# Fitting a helical minibinder to Csm2

The site on Csm2, a type III-A CRISPR-associated protein from Thermodesulfobacteriota, mixes nonpolar helical surface with lysines, arginines and acidic residues. A binder must cover the former without leaving the charges stranded.

Target sequence: MSACEFEKEIDAIIVQGDPKTLVRVAEQIAGRMTPKRRDGRVDEGSSVTTSQIRNIYGTSKTIQMKLKKDNIAEMFGRLVLLKPKMAYADGRVNKGSSQDRAKVPGFKTLVECLSHAIDLADGREERMKRFFDFFEAILAYHKAEGGK

Starting 64-residue binder: MAKKLTYEEFEEKAEEVLEAAKNGDEETASSLYAALYELYIEQRSDELSELVSNLSDRYIFGDD

Here is the predicted structure of the unmutated complex.
Amino acid sequence: MSACEFEKEIDAIIVQGDPKTLVRVAEQIAGRMTPKRRDGRVDEGSSVTTSQIRNIYGTSKTIQMKLKKDNIAEMFGRLVLLKPKMAYADGRVNKGSSQDRAKVPGFKTLVECLSHAIDLADGREERMKRFFDFFEAILAYHKAEGGK
Amino acid sequence: MAKKLTYEEFEEKAEEVLEAAKNGDEETASSLYAALYELYIEQRSDELSELVSNLSDRYIFGDD
Repeated sequence: MSACEFEKEIDAIIVQGDPKTLVRVAEQIAGRMTPKRRDGRVDEGSSVTTSQIRNIYGTSKTIQMKLKKDNIAEMFGRLVLLKPKMAYADGRVNKGSSQDRAKVPGFKTLVECLSHAIDLADGREERMKRFFDFFEAILAYHKAEGGK
Repeated sequence: MAKKLTYEEFEEKAEEVLEAAKNGDEETASSLYAALYELYIEQRSDELSELVSNLSDRYIFGDD
């Protein structure tokens, strides 16, 4: 059973440190986050917004900026706690008060992929740095794809 | 041969992103931002990663 879309590719990104796969998969995830209408324009009502990402990214960046050789275990613990925060955010975004279906399916894709990447980082400094690069790449391509 | 940029050249490209955004040219800003990230990941260093992360804050999440 797959932990997420792109499961094997995320292994290559986090465990093996493959930058070409990192860029390619980040762009594919960003595409899931910015679905298009039949006319080719971004379907904003079903797209991930930067405000939906803000708290998750902010937590991730704080961990990134504090990470040092003498606090890796502590920082990884904080990164692991990002997983329930992301799951809660997904519940808010996709199971709003009036509907029980995914309004923004790309947010679920994002959360599941990041959660898997955190598991693979496994308290290793170099892998945690690859996680931060992966998240940053997804942000870059989300913006380039027309994400708001 | 792959193009390699100095730190100062990365700073200049980051400012181009922010200037395009300031001018309301979002298509240019977002394209330049993604291109800068691709150059960054080929040359990755901790110094450049901090530059890129600060750009993301300023461009995506802030109005500095």

All structures and outcomes here were computed, and no binding was measured. Each design changed the current lead, initially the starting binder, and was compared with it.

## 1. Ser30Thr and Glu38Lys

In the binder's second helix, Ser30 touched target Lys143, while Glu38 met target Val23 and hydrogen-bonded to Tyr141. Predicted recognition of the target was much poorer, and the design was dropped. No reliable pose emerged, leaving the cause unclear.

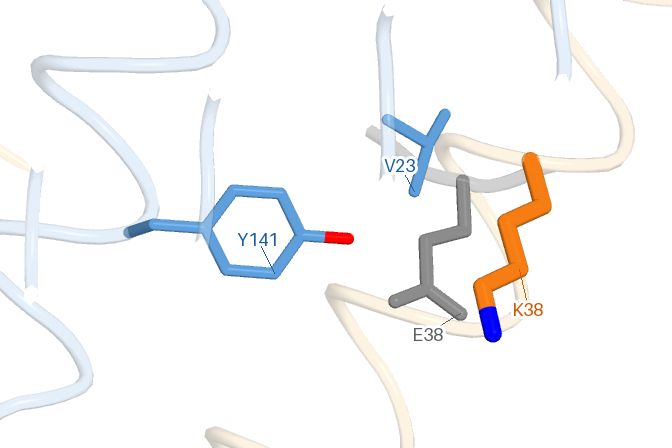
Glu38Lys near target Val23 and Tyr141, with the old side chain gray, the new one orange and target residues blue. Here and below, any dashes link polar atoms that lie close in one sampled model; only those that persist from model to model count as bonds in the text.

## 2. Tyr33Leu, Ser53Phe and Ile60Leu

Tyr33 lay against target Ala140 and Lys143. In the third helix, Ser53 hydrogen-bonded to target Tyr57, and Ile60 touched target Thr50 and Leu139. Predicted affinity fell steeply, so the lead stood. With no dependable complex, no single change could be blamed.

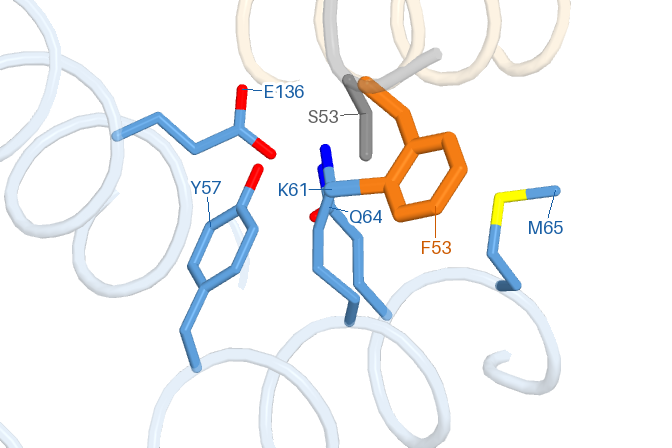
Ser53Phe with target Tyr57, Lys61, Gln64, Met65 and Glu136.

## 3. Val52Phe

Val52, in the third helix, only grazed target Glu136. This change tightened modelled binding greatly and gave a new lead. Phenylalanine rested against Glu136, probably filling space that valine could not reach.

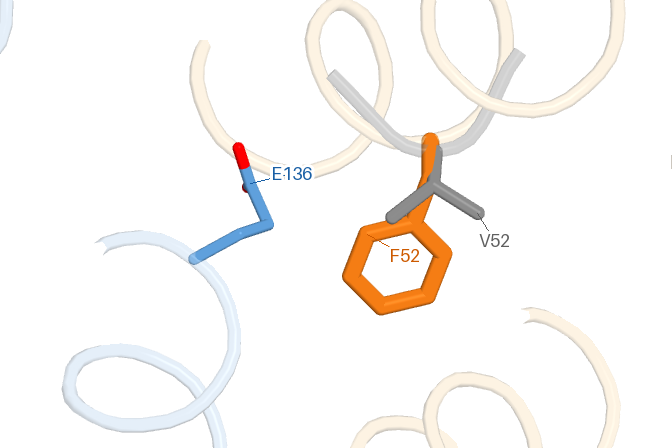
Val52Phe beside target Glu136.

## 4. Ser49Arg and Phe52Leu

Ser49, also in the third helix, hydrogen-bonded to target Gln64, and Phe52 covered target Glu136. With these changes, computed affinity rose, and both were kept.

Arg49 lay along target Gln64 and Lys129 and formed a salt bridge with target Asp133, which may have outweighed the like charge of Lys129. Leu52 still met Glu136, so that contact needed no ring.

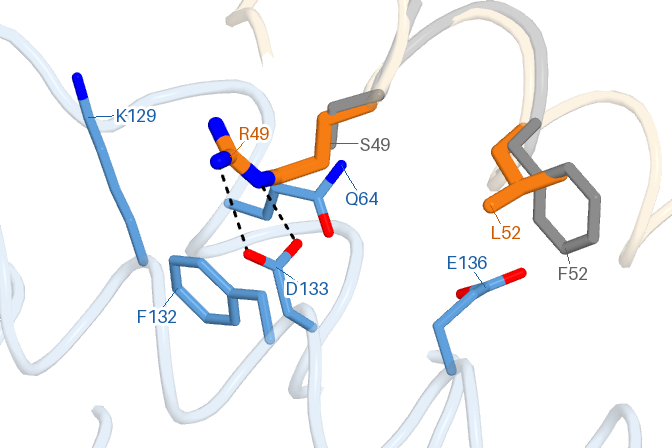
Ser49Arg and Phe52Leu with target Gln64, Lys129, Phe132, Asp133 and Glu136.

## 5. Ser30Lys, Ala34Ile and Asp57Met

Ser30 touched target Lys143, Ala34 skimmed target Ala140, Tyr141 and Ala144, and Asp57 formed a salt bridge with target Lys61. This binder was predicted to engage more tightly and became the current lead.

Lys30 reached target Ala144, Ile34 settled into the patch alanine had skimmed, and Met57 lay against target Tyr57 and Lys61. Added nonpolar contact plausibly repaid the lost salt bridge, though the contributions were not separated.

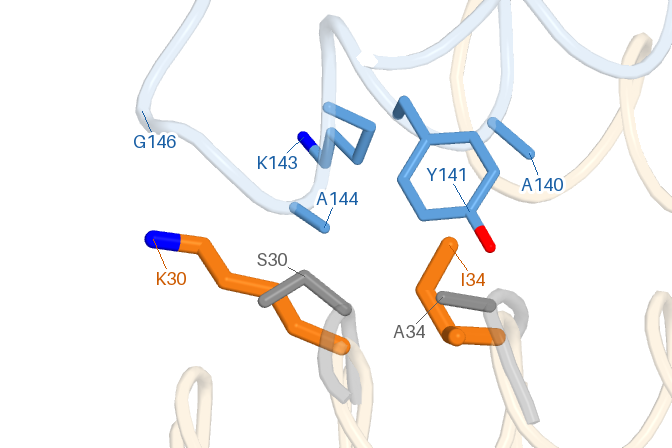
Ala34Ile and Ser30Lys with target Ala140, Tyr141, Lys143, Ala144 and Gly146.

## 6. Tyr59Leu

Tyr59, late in the third helix, rested against target Lys143. The variant was a far weaker binder in the prediction and was discarded. It had no trustworthy pose, but this lone change suggested that leucine could not replace a broad ring against the lysine's hydrocarbon chain.

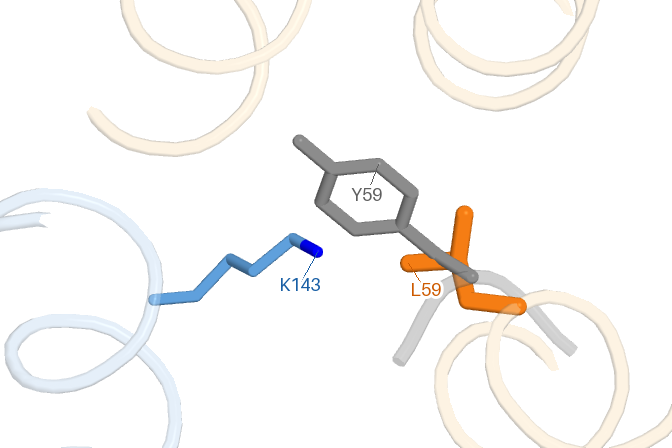
Tyr59Leu near target Lys143, overlaid on the earlier design's pose.

## 7. Lys30Glu, Arg49Ala and Tyr59Phe

Lys30 touched target Ala144 and Tyr59 target Lys143, while Arg49 spanned target Gln64, Lys129, Phe132 and Asp133. Predicted recognition was poorer, and the lead was retained.

Glu30 met both Lys143 and Ala144, and Phe59 kept its contact. Ala49 merely brushed Gln64, making the loss of arginine's reach and salt bridge the likeliest cause.

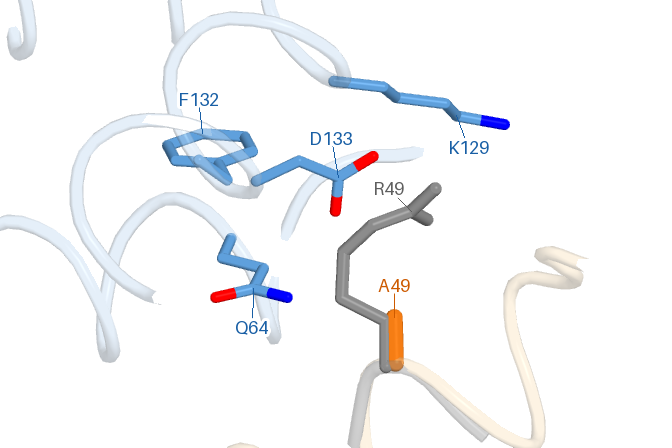
Arg49Ala with target Gln64, Lys129, Phe132 and Asp133.

## 8. Arg44Glu and Glu50Trp

Arg44, in the loop between the second and third helices, paired with target Asp133, and Glu50 touched target Met65. Modelled affinity dropped sharply, and neither change was kept.

Trp50 still met Met65, but Glu44 made no lasting contact. Replacing the partner of Asp133 with another acid probably hurt.

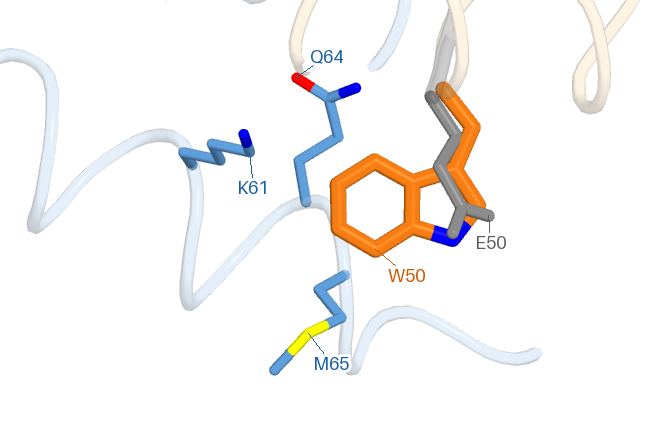
Glu50Trp with target Lys61, Gln64 and Met65.

## 9. Ile34Phe, Tyr37Pro and Glu38Ile

Ile34 covered target Ala140, Tyr141 and Ala144. Tyr37 met target Leu22, Glu136 and Ala137 and hydrogen-bonded to the Asp133 backbone, while Glu38 bonded to target Tyr141. The changes loosened predicted binding and were dropped.

Phe34 traded Tyr141 for target Lys143, Pro37 lost steady contact, and Ile38 only grazed Ala140. Proline may also have distorted the helix, as binder Leu39 now touched the target.

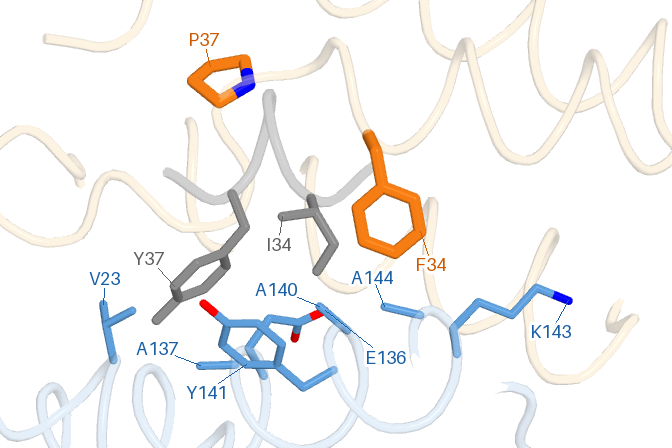
Ile34Phe and Tyr37Pro with target Val23, Glu136, Ala137, Ala140, Tyr141, Lys143 and Ala144.

## 10. Tyr33Phe, Tyr59His and Asp63Glu

Tyr33 and Tyr59 both touched target Lys143, and Asp63, in the binder's tail, paired with target Arg54. Computed affinity fell a long way, leaving the lead in place.

Glu63 kept the salt bridge, but Phe33 retained only target Ala140 and His59 had no stable contact. Uncovering Lys143 was a plausible cause.

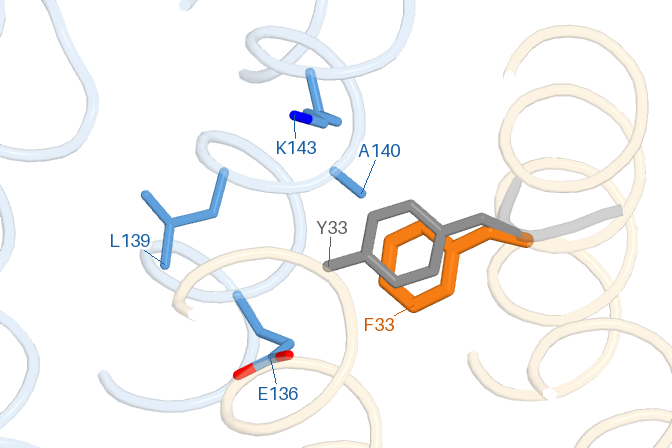
Tyr33Phe with target Glu136, Leu139, Ala140 and Lys143.

## 11. Arg44Gly, Glu50Lys and Asp63Asn

Arg44 and Asp63 formed salt bridges with target Asp133 and Arg54, respectively, and Glu50 touched target Met65. This binder was expected to engage far less tightly and was set aside. Its placement was uncertain, though removing the charges behind those bridges may have contributed.

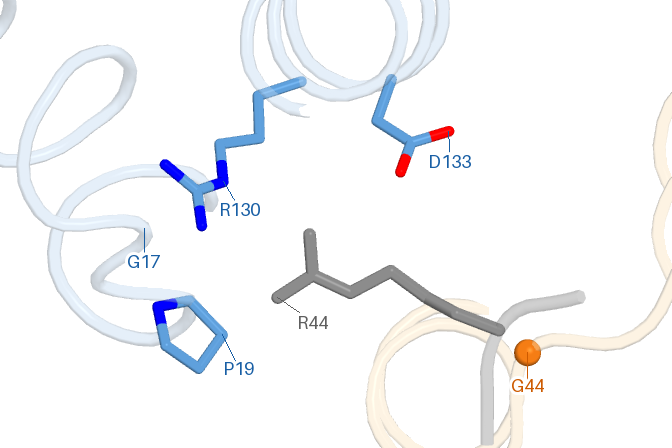
Arg44Gly with target Gly17, Pro19, Arg130 and Asp133.

## 12. Ile34Leu, Glu38Asp and Asp63Ser

Ile34 covered the target patch around Tyr141, Glu38 hydrogen-bonded to that tyrosine, and Asp63 paired with target Arg54. The variant was about equally effective in the prediction and did not replace the lead.

Leu34 kept only Tyr141, while Asp38 and Ser63 scarcely reached their partners. Those polar links appeared dispensable here, although a new contact between binder Phe61 and target Ile53 may have compensated.

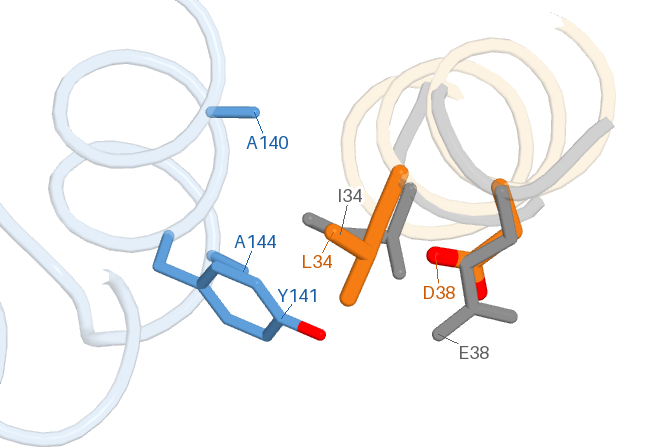
Ile34Leu and Glu38Asp with target Ala140, Tyr141 and Ala144.

## 13. Lys30Arg, Arg49Leu and Asp63Lys

Lys30 touched target Ala144, while Arg49 and Asp63 paired with target Asp133 and Arg54, respectively. Predicted recognition was much poorer, so the lead stood.

Arg30 shifted to target Lys143. Leu49 met target Phe132, Asp133 and Glu136 but could form no salt bridge, and Lys63 hardly touched Arg54. Lost charge pairing and added repulsion probably both counted.

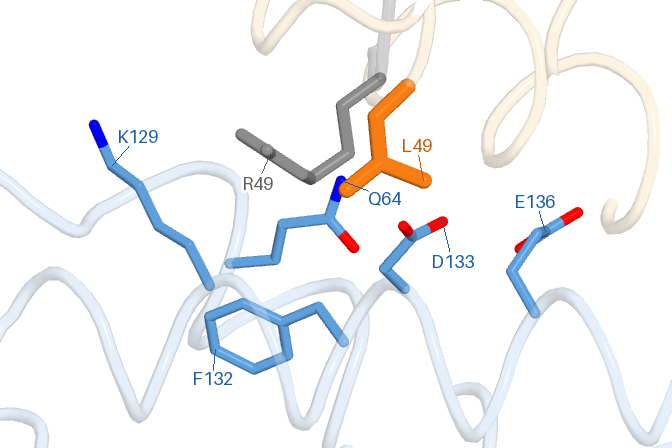
Arg49Leu with target Gln64, Lys129, Phe132, Asp133 and Glu136.

## 14. Tyr40Lys, Ile41Val and Tyr59Pro

Late in the second helix, Tyr40 hydrogen-bonded to target Asp133, and Ile41 touched target Leu22 and Asp133. Tyr59 met target Lys143. Modelled affinity fell heavily, and the design was dropped. No credible pose was found, but proline removed the ring at 59 and may have disrupted its helix.

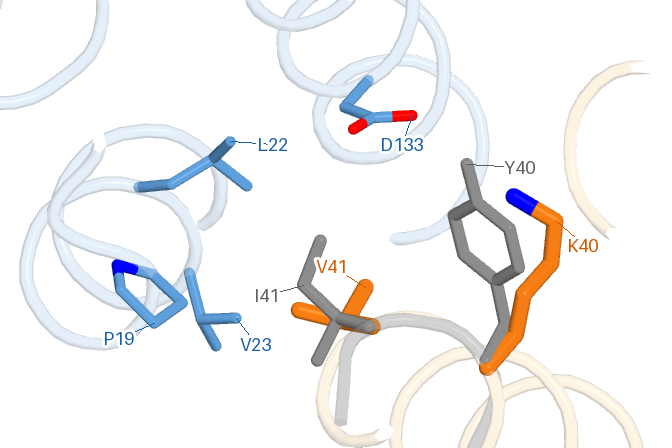
Ile41Val and Tyr40Lys near target Pro19, Leu22, Val23 and Asp133, overlaid on the earlier design's pose.

## 15. Arg44Asn, Ser53Gln and Asn54Gln

Arg44 paired with target Asp133. Ser53 hydrogen-bonded to target Lys61 and Gln64, and Asn54 to Lys61. These changes greatly loosened predicted binding and were not kept.

Asn44 and Gln54 made no persistent contact, and Gln53 still bonded to Gln64 but only leaned on Lys61. The lost salt bridge and hydrogen bonds could each have mattered.

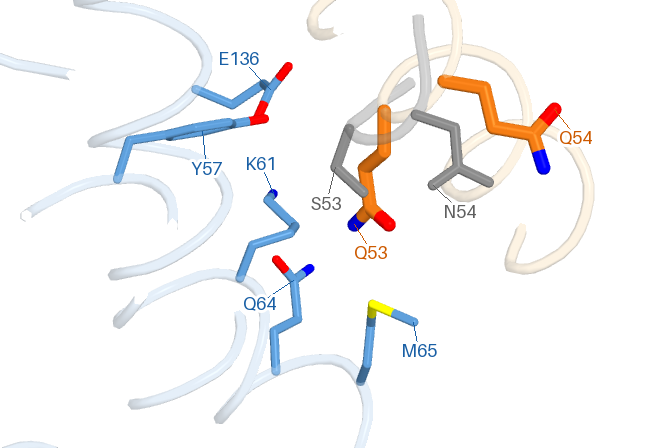
Ser53Gln and Asn54Gln with target Tyr57, Lys61, Gln64, Met65 and Glu136.

## 16. Tyr37Leu, Tyr40Phe and Ile60Val

Both tyrosines hydrogen-bonded to target Asp133, with Tyr37 also touching target Leu22, Glu136 and Ala137. Ile60 met target Thr50, Leu139 and Lys143. Computed affinity rose, and all three changes were adopted.

Leu37 lay against target Glu136, Ala137 and Ala140, Phe40 stayed on Asp133, and Val60 kept isoleucine's partners. Binder Ile41 gained target Pro19 and Val23, suggesting that a closer fit offset the lost hydrogen bonds.

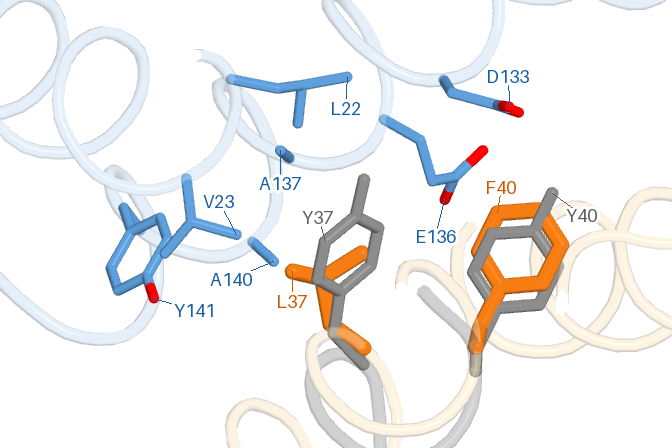
Tyr37Leu and Tyr40Phe with target Leu22, Val23, Asp133, Glu136, Ala137, Ala140 and Tyr141.

## What this target wants

Design 16 was best overall, with a confidently modelled interface and far stronger predicted binding than the start.

Final sequence: MAKKLTYEEFEEKAEEVLEAAKNGDEETAKSLYIALLELFIEQRSDELRELLSNLSMRYVFGDD

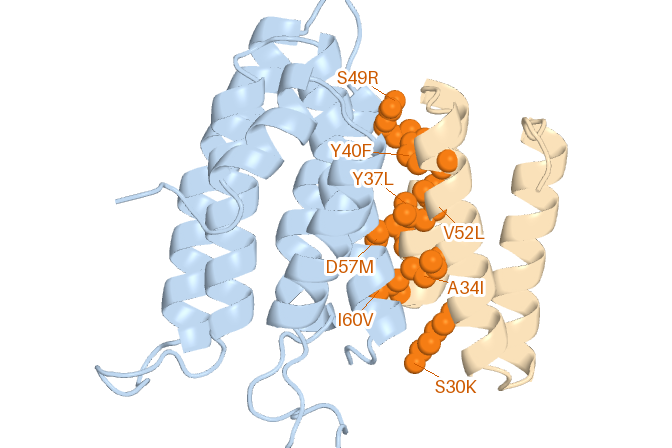
The final complex, with the target pale blue, the binder pale orange and side chains differing from the start as orange spheres.

The predictions favored nonpolar binder side chains along the target helix from Asp133 to Ala144: isoleucine or leucine at 34, leucine at 37, phenylalanine at 40, and leucine or phenylalanine at 52. Binder Ile41, Met57, Val60 and Phe61 extended that cover to neighboring helices.

They also favored arginines at binder positions 44 and 49 facing target Asp133, tyrosines at 33 and 59 against target Lys143, and small hydrogen-bonding residues at 53 and 54 near target Lys61. Binder Glu38 and Asp63 seemed more negotiable.

Designs that removed either arginine, put proline in an interface helix or replaced Tyr59 all fared worse in the predictions. Only positions 52 and 59 were changed alone, so the other preferences remain inferences from combined changes.